The target is the PTS transporter subunit EIIB from Ruminococcus gnavus.

Target sequence: MAEAVKDYQKLEHDIIRLAGGADNIASAQRCATRLRLVLKNTPGQAEEKIKALPGVITVVQKQGQFQVVIGNHVGDVFEAVSAELETNKKTEQEERPKKKKTC

Starting minibinder: GFRKEFQEQFEQFFEQFMKNMQENPEQFAKISEEEFEKIMKDNFEDDIEDMAEQGEITEKEKKEMKKESKKIIRKYRKRYKKFKKLLKQS

Here is the predicted structure of the unmutated complex.
């Protein structure tokens, strides 16, 4: 990766923190422009706080998911989210999301 | 019915998008018409596919919703273009 990761690590950290922490995220997937999170519990004001983050276009809650609309850079954010969630999941069995069906 | 709910979802999404642009114009000035269209398609057409796979809609309903989605997205892309033009004047 030739270019430095600009604010995607910070954005990812802020998203995870405001979503209730990595332990609160049951799964993460991405679509062409959206990060799709399944949360165990939705923290109060998470939608409003995450909407306000630089790099987040909006937040939509539907289909039992907390969906963060990021746009063309969602892949970079998802890679950072996935890396943090994999580090955290040593104590849980991995769920295999079906990427084609959700995106 | 589902057509009314579907149209309401598009309008709600668009209004939120425009509100965010007004509040954060530097960030949203970078979002092209093409990226805006991609965001709209991703948010609405992908869900149509999921609904069909889960049995919530029939194949006939899926086809009708995708056709309607494309027409609606064209309208909102034109509205987005006009809105961006107005913001550049300020």

All structures and binding outcomes described here are computed, not measured.

The first variant, with binder mutations K4R, N24Q and K75M, is predicted to bind more tightly than the starting design and becomes the running best. Binder loop residue Asn24 has no stable contact, whereas the longer Gln24 rests against target Pro54 and hydrogen-bonds to the Gly55 backbone. Positions 4 and 75 stay out of contact, making Gln24 the likeliest contributor, though the pose also shifts.

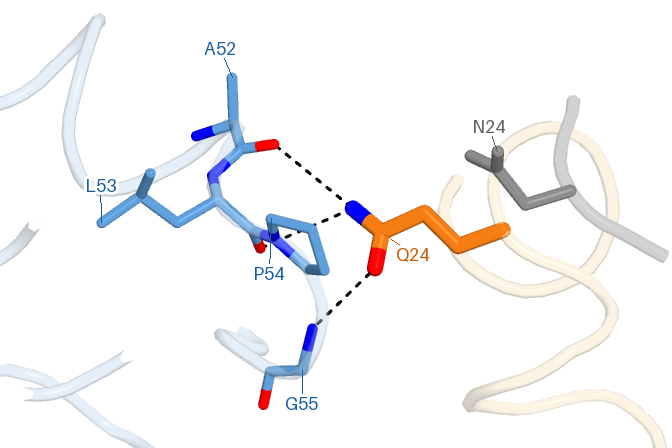
N24Q beside target Ala52 through Gly55, with the old binder laid onto the new pose (old side chain gray, new orange, target residues blue). Each close-up shows one of several predicted models, with close polar atoms joined by dashes; the discussion ignores those that don't recur across predictions.

F17I with I72V is predicted to be strongly beneficial, and both mutations are kept. In binder helix 1, Phe17 touches only target Ile57, while Ile17 also reaches Thr58. The pose shifts, bringing binder Phe13 onto target Thr58, Val60 and Val69. The smaller, branched side chain may seat the helix better against these strands; binder position 72 makes no lasting contact.

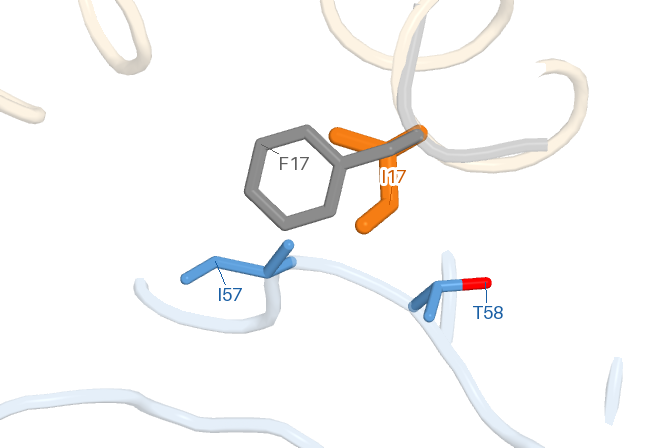
F17I with target Ile57 and Thr58, the old binder superimposed on the new pose.

The variant F28A, K38L, D47S greatly underperforms the running best in silico. Ala28 gives up the phenylalanine's packing against target Ile57. Leu38 still touches target Thr33 but loses Ala32 and the hydrogen bond to Asn72. Ser47 hydrogen-bonds to target Lys62, without the aspartate's salt bridge or its bond to Gln63. Any of these losses could matter.

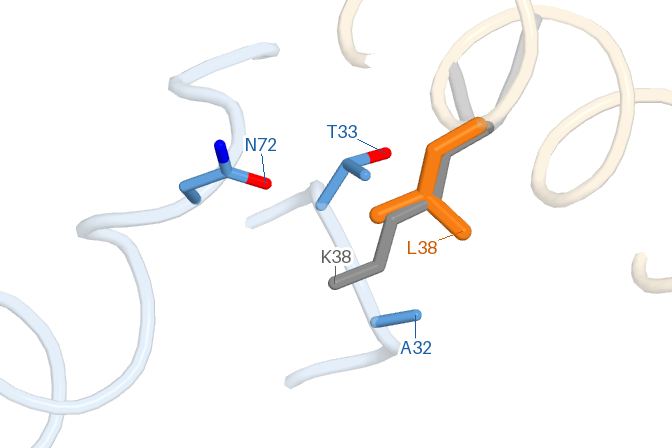
K38L with target Ala32, Thr33 and Asn72.

Q16E with D47T is predicted to bind much more weakly. Binder Gln16 only grazes the target; Glu16 forms a salt bridge with target Lys51 but sits near the like-charged Glu47. Binder Thr47 replaces the salt bridge to target Lys62 with a hydrogen bond, and binder Asn43 loses its bonds to that lysine. Repulsion and the disturbed lysine network may outweigh the new pairing.

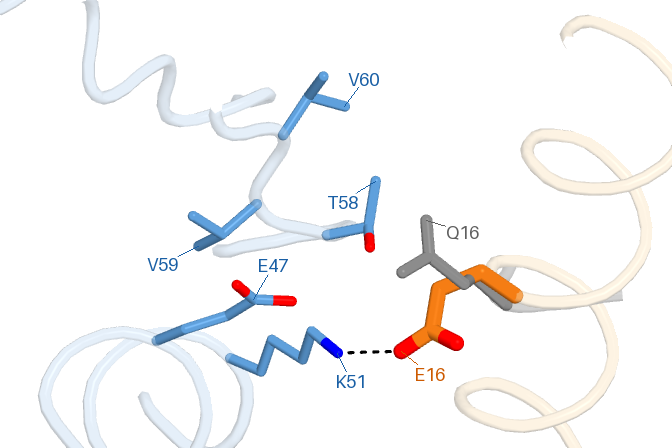
Q16E with target Glu47, Lys51 and Thr58 through Val60.

Together, I17S, N20D and N43Y are computed to be highly unfavorable. The variant cannot be placed reliably, so only the old contacts offer clues. Serine removes the nonpolar side chain lying against target Ile57 and Thr58, and aspartate lacks the amide of binder Asn20, which bonds to the target's Ile57 backbone. Tyrosine may be too bulky where binder Asn43 meets target Lys62.

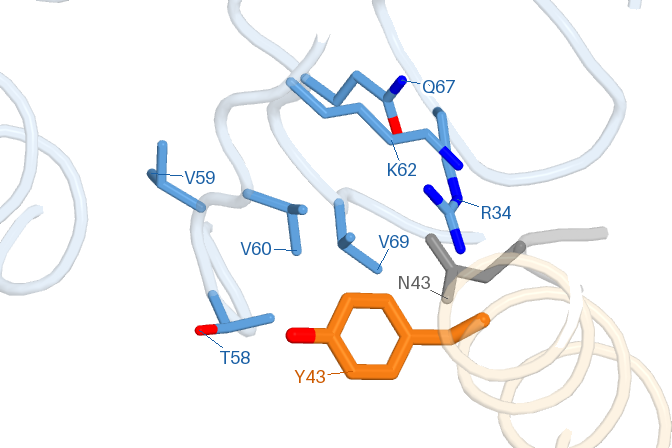
N43Y among target residues including Arg34, Val60, Lys62 and Val69.

With D42F and D46N, the design is far less likely to bind, by the model. In binder helix 3, Asp42 hydrogen-bonds to the target's Ala32–Thr33 loop and pairs with Arg34, while binder Asp46 pairs with target Arg34 and Arg36. No dependable pose emerges, plausibly because both negative charges facing these arginines are gone.

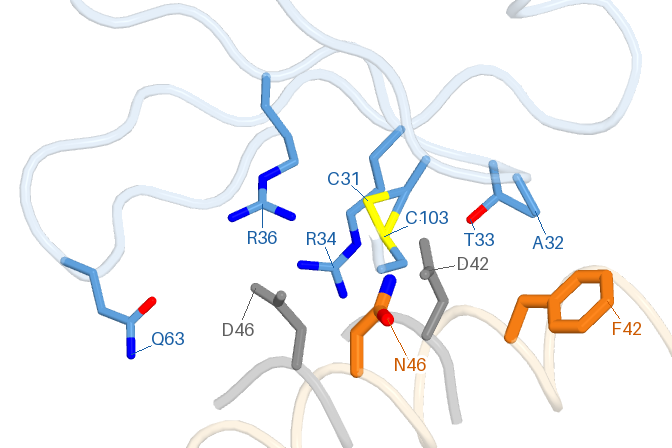
D42F and D46N with target Ala32, Thr33, Arg34 and Arg36.

The combination I39T, D46W and D47E is predicted to be strongly deleterious. Its placement is uncertain. Threonine adds polarity where binder Ile39 nestles among target Thr33, Ile57, Val69 and Gly71, and tryptophan cannot replace the salt bridges of binder Asp46. Binder Glu47 keeps the charge facing target Lys62, but its own effect cannot be separated.

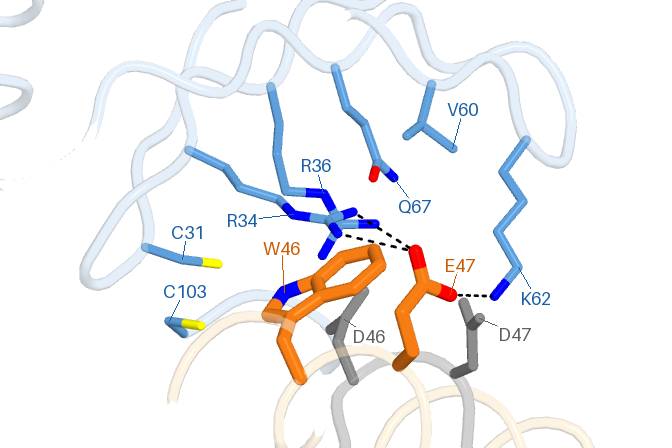
D46W and D47E near target Arg34, Arg36 and Lys62.

Q16M with D46H underperforms by a wide margin in silico. Binder Met16, like the glutamine, only brushes the target. His46 leans on target Arg36 but loses the aspartate's salt bridges and its hydrogen bond to Gln63. Binder Asp42 also loses its salt bridge to target Arg34, so poorer pairing with the arginines is the likely cost.

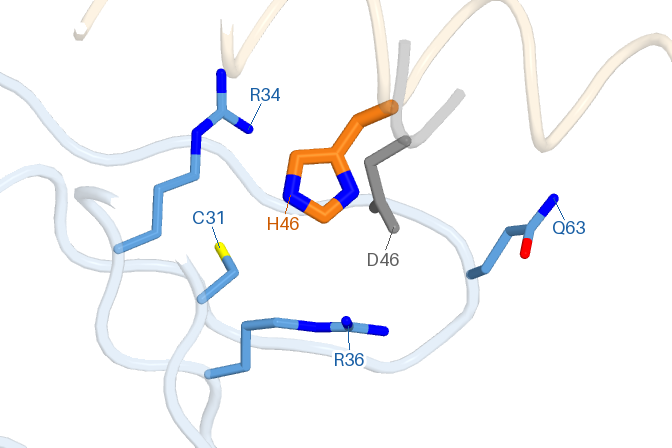
D46H with target Cys31, Arg34, Arg36 and Gln63.

A variant carrying N20D, K38H and D42P is predicted to bind far more weakly. There is no trustworthy pose to inspect, but all three original side chains form hydrogen bonds, to target Ile57, Asn72 and Thr33 respectively. Proline also removes the charge paired with target Arg34 and may distort binder helix 3.

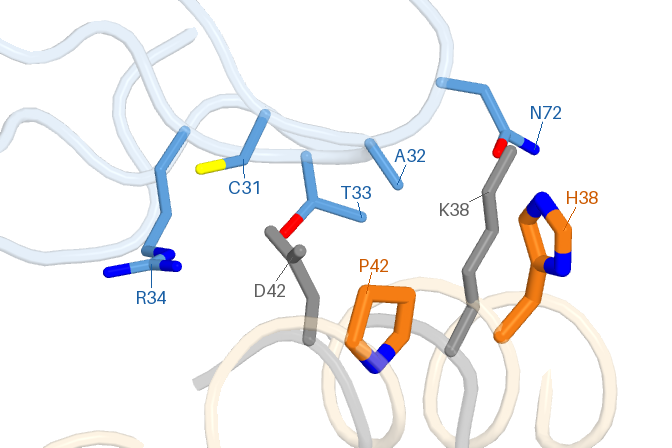
D42P and K38H laid onto the earlier pose, with target Cys31 through Arg34 and Asn72.

F13I, Q24I and E35Y are computed to be very unfavorable as a set. The binding geometry is unresolved. Isoleucine may cover target Thr58, Val60 and Val69 less well than the ring of binder Phe13, and tyrosine may disrupt the bond from binder Glu35 to the target's Asn72 backbone. Binder Gln24 has only glancing contacts to lose.

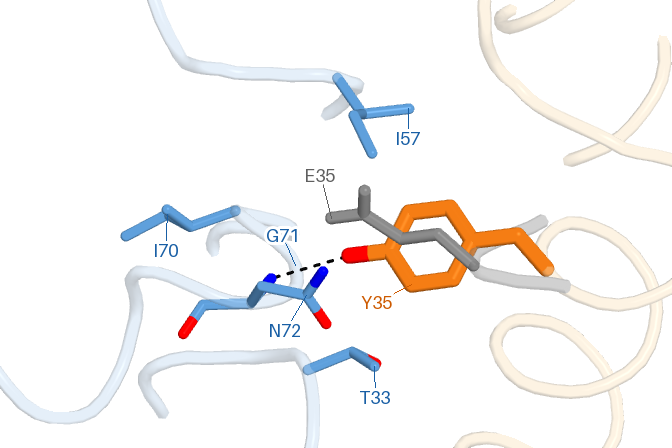
E35Y with target Thr33, Ile57 and Ile70 through Asn72.

E35R, K38Q and D47Y make the design much less likely to bind, by the model. Binder Glu35 and Lys38 both hydrogen-bond to target Asn72, and binder Asp47 pairs with target Lys62. Reversing one charge and removing two probably disturbs both sites, although the new pose is too uncertain to show how.

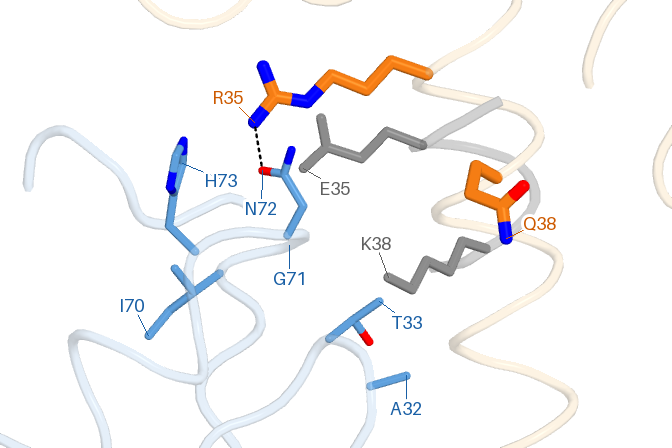
E35R and K38Q near target Ala32, Thr33 and Asn72.

E35Q with D50T is predicted to be deleterious. Binder Gln35 preserves the glutamate's packing and hydrogen bond at target Asn72, while Thr50 keeps the aspartate's contact with target Gln63 and adds a hydrogen bond. The contacts do not explain the decline, though losing two negative charges might reduce attraction to the target's basic patch.

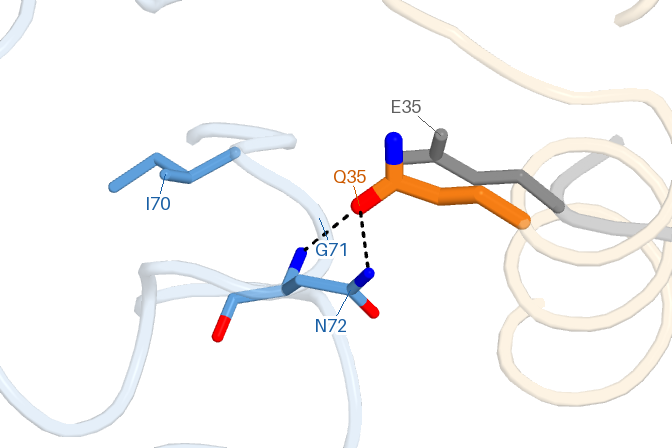
E35Q with target Ile70, Gly71 and Asn72.

The variant E35Q, I39Q, N43D underperforms severely in silico. It yields no reliable complex. Gln39 puts a polar amide where isoleucine meets target Ile57 and Val69. Asp43 could in principle pair with target Lys62, but it crowds another charge among binder Asp42, Asp46 and Asp47, which may be costly.

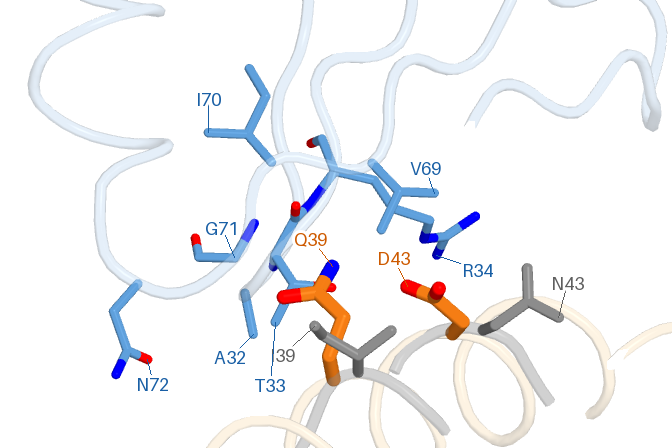
N43D and I39Q laid onto the earlier pose, near target Thr33, Arg34 and Val69.

I31V, I39V and S90Q are predicted to be beneficial, and all three enter the running best. In a binder loop, Val31 settles against target Ile57, which Ile31 only skims. Val39 keeps target Thr33 and Val69 while releasing Ile57 and Gly71, and binder Gln24 gains contacts with target Lys51 and Ala52. Position 90 stays off the interface, suggesting that the smaller nonpolar pair fits better.

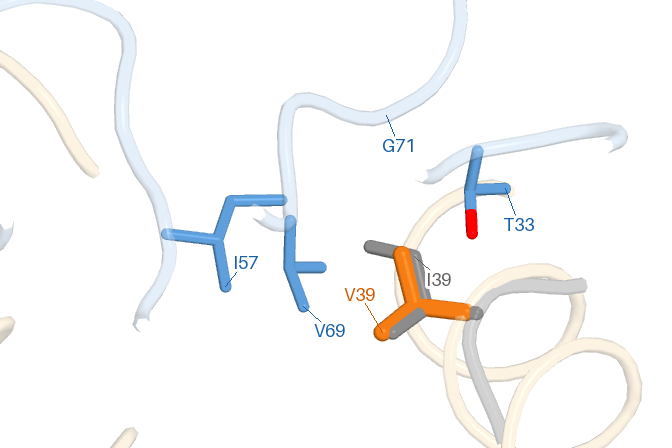
I39V with target Thr33, Ile57, Val69 and Gly71.

With N43L, D47S and Y76Q, the design is predicted to bind much more weakly. Leu43 loses the asparagine's hydrogen bonds to target Lys62, and Ser47 offers that lysine a hydrogen bond instead of a salt bridge. Binder Asp46 and Asp50 take up the lysine, apparently without compensating, while binder Phe13 leaves target Thr58 and Val69. Position 76 has no stable contact either way.

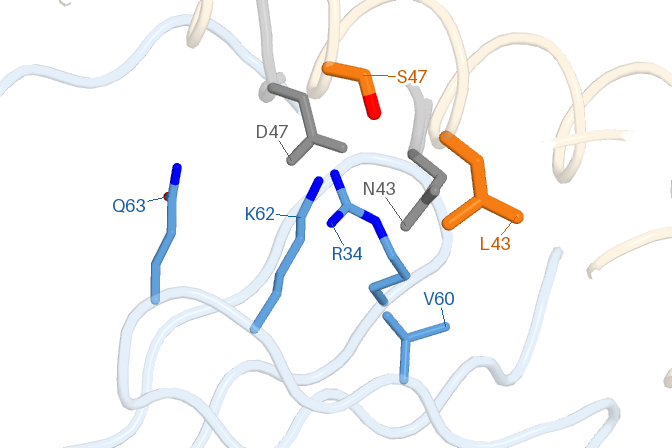
N43L and D47S with target Arg34, Val60, Lys62 and Gln63.

F13I, Q24E and E35D are computed to be strongly unfavorable. The model finds no convincing arrangement. Ile13 again removes the ring covering the target strands, Glu24 cannot donate the glutamine's hydrogen bond to the target's Lys51 backbone, and Asp35 may be too short to reach target Asn72.

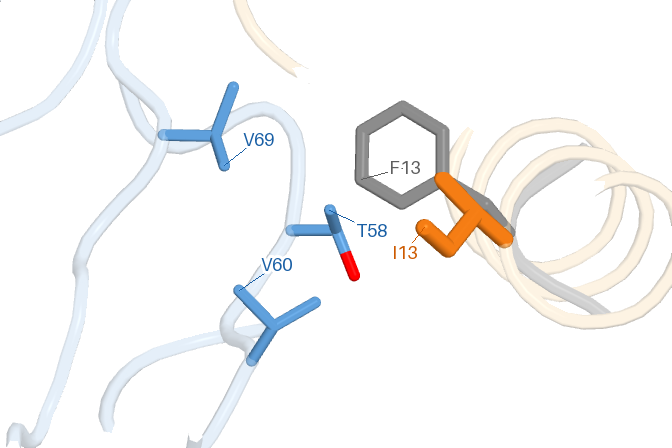
F13I laid onto the earlier pose, with target Thr58, Val60 and Val69.

The best design overall carries K4R, F17I, N24Q, I31V, I39V, I72V, K75M and S90Q. It far outperforms the starting design in silico, and its interface is predicted with confidence.

Final sequence: GFRREFQEQFEQFFEQIMKNMQEQPEQFAKVSEEEFEKVMKDNFEDDIEDMAEQGEITEKEKKEMKKESKKVIRMYRKRYKKFKKLLKQQ

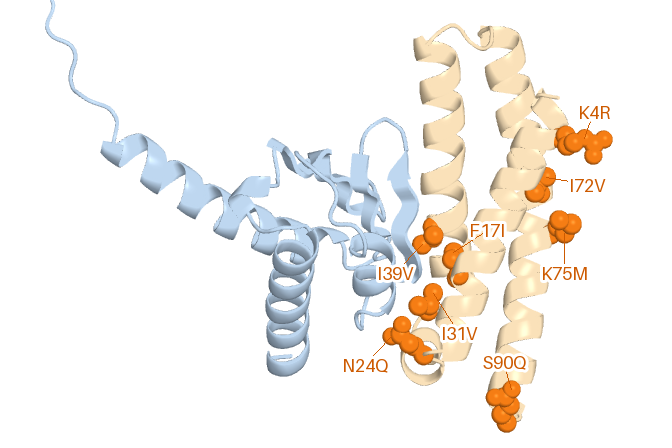
The final complex, with the target pale blue, the binder pale orange and side chains that differ from the start as orange spheres.

The predictions favor a binder with a nonpolar patch over target Ile57, Thr58, Val60 and Val69. Binder Phe13 and Phe28 supply aromatic surface, while compact branched residues suit positions 17, 31 and 39. Beside this patch, the binder amides Asn20, Gln24 and Gln27 hydrogen-bond to the target backbone between Lys51 and Ile57.

They also favor an acidic face on helix 3: binder Asp42 and Asp46 for the target's Arg34–Arg36 pair, and binder Asp47, supported by Asn43, for target Lys62. Binder Glu35 and Lys38 hold target Asn72. Because every variant combines mutations, these individual preferences remain inferences. The modelled results argue against removing the acids or replacing them with bulky residues, putting polar side chains at binder positions 17 or 39, and giving up the rings at 13 or 28.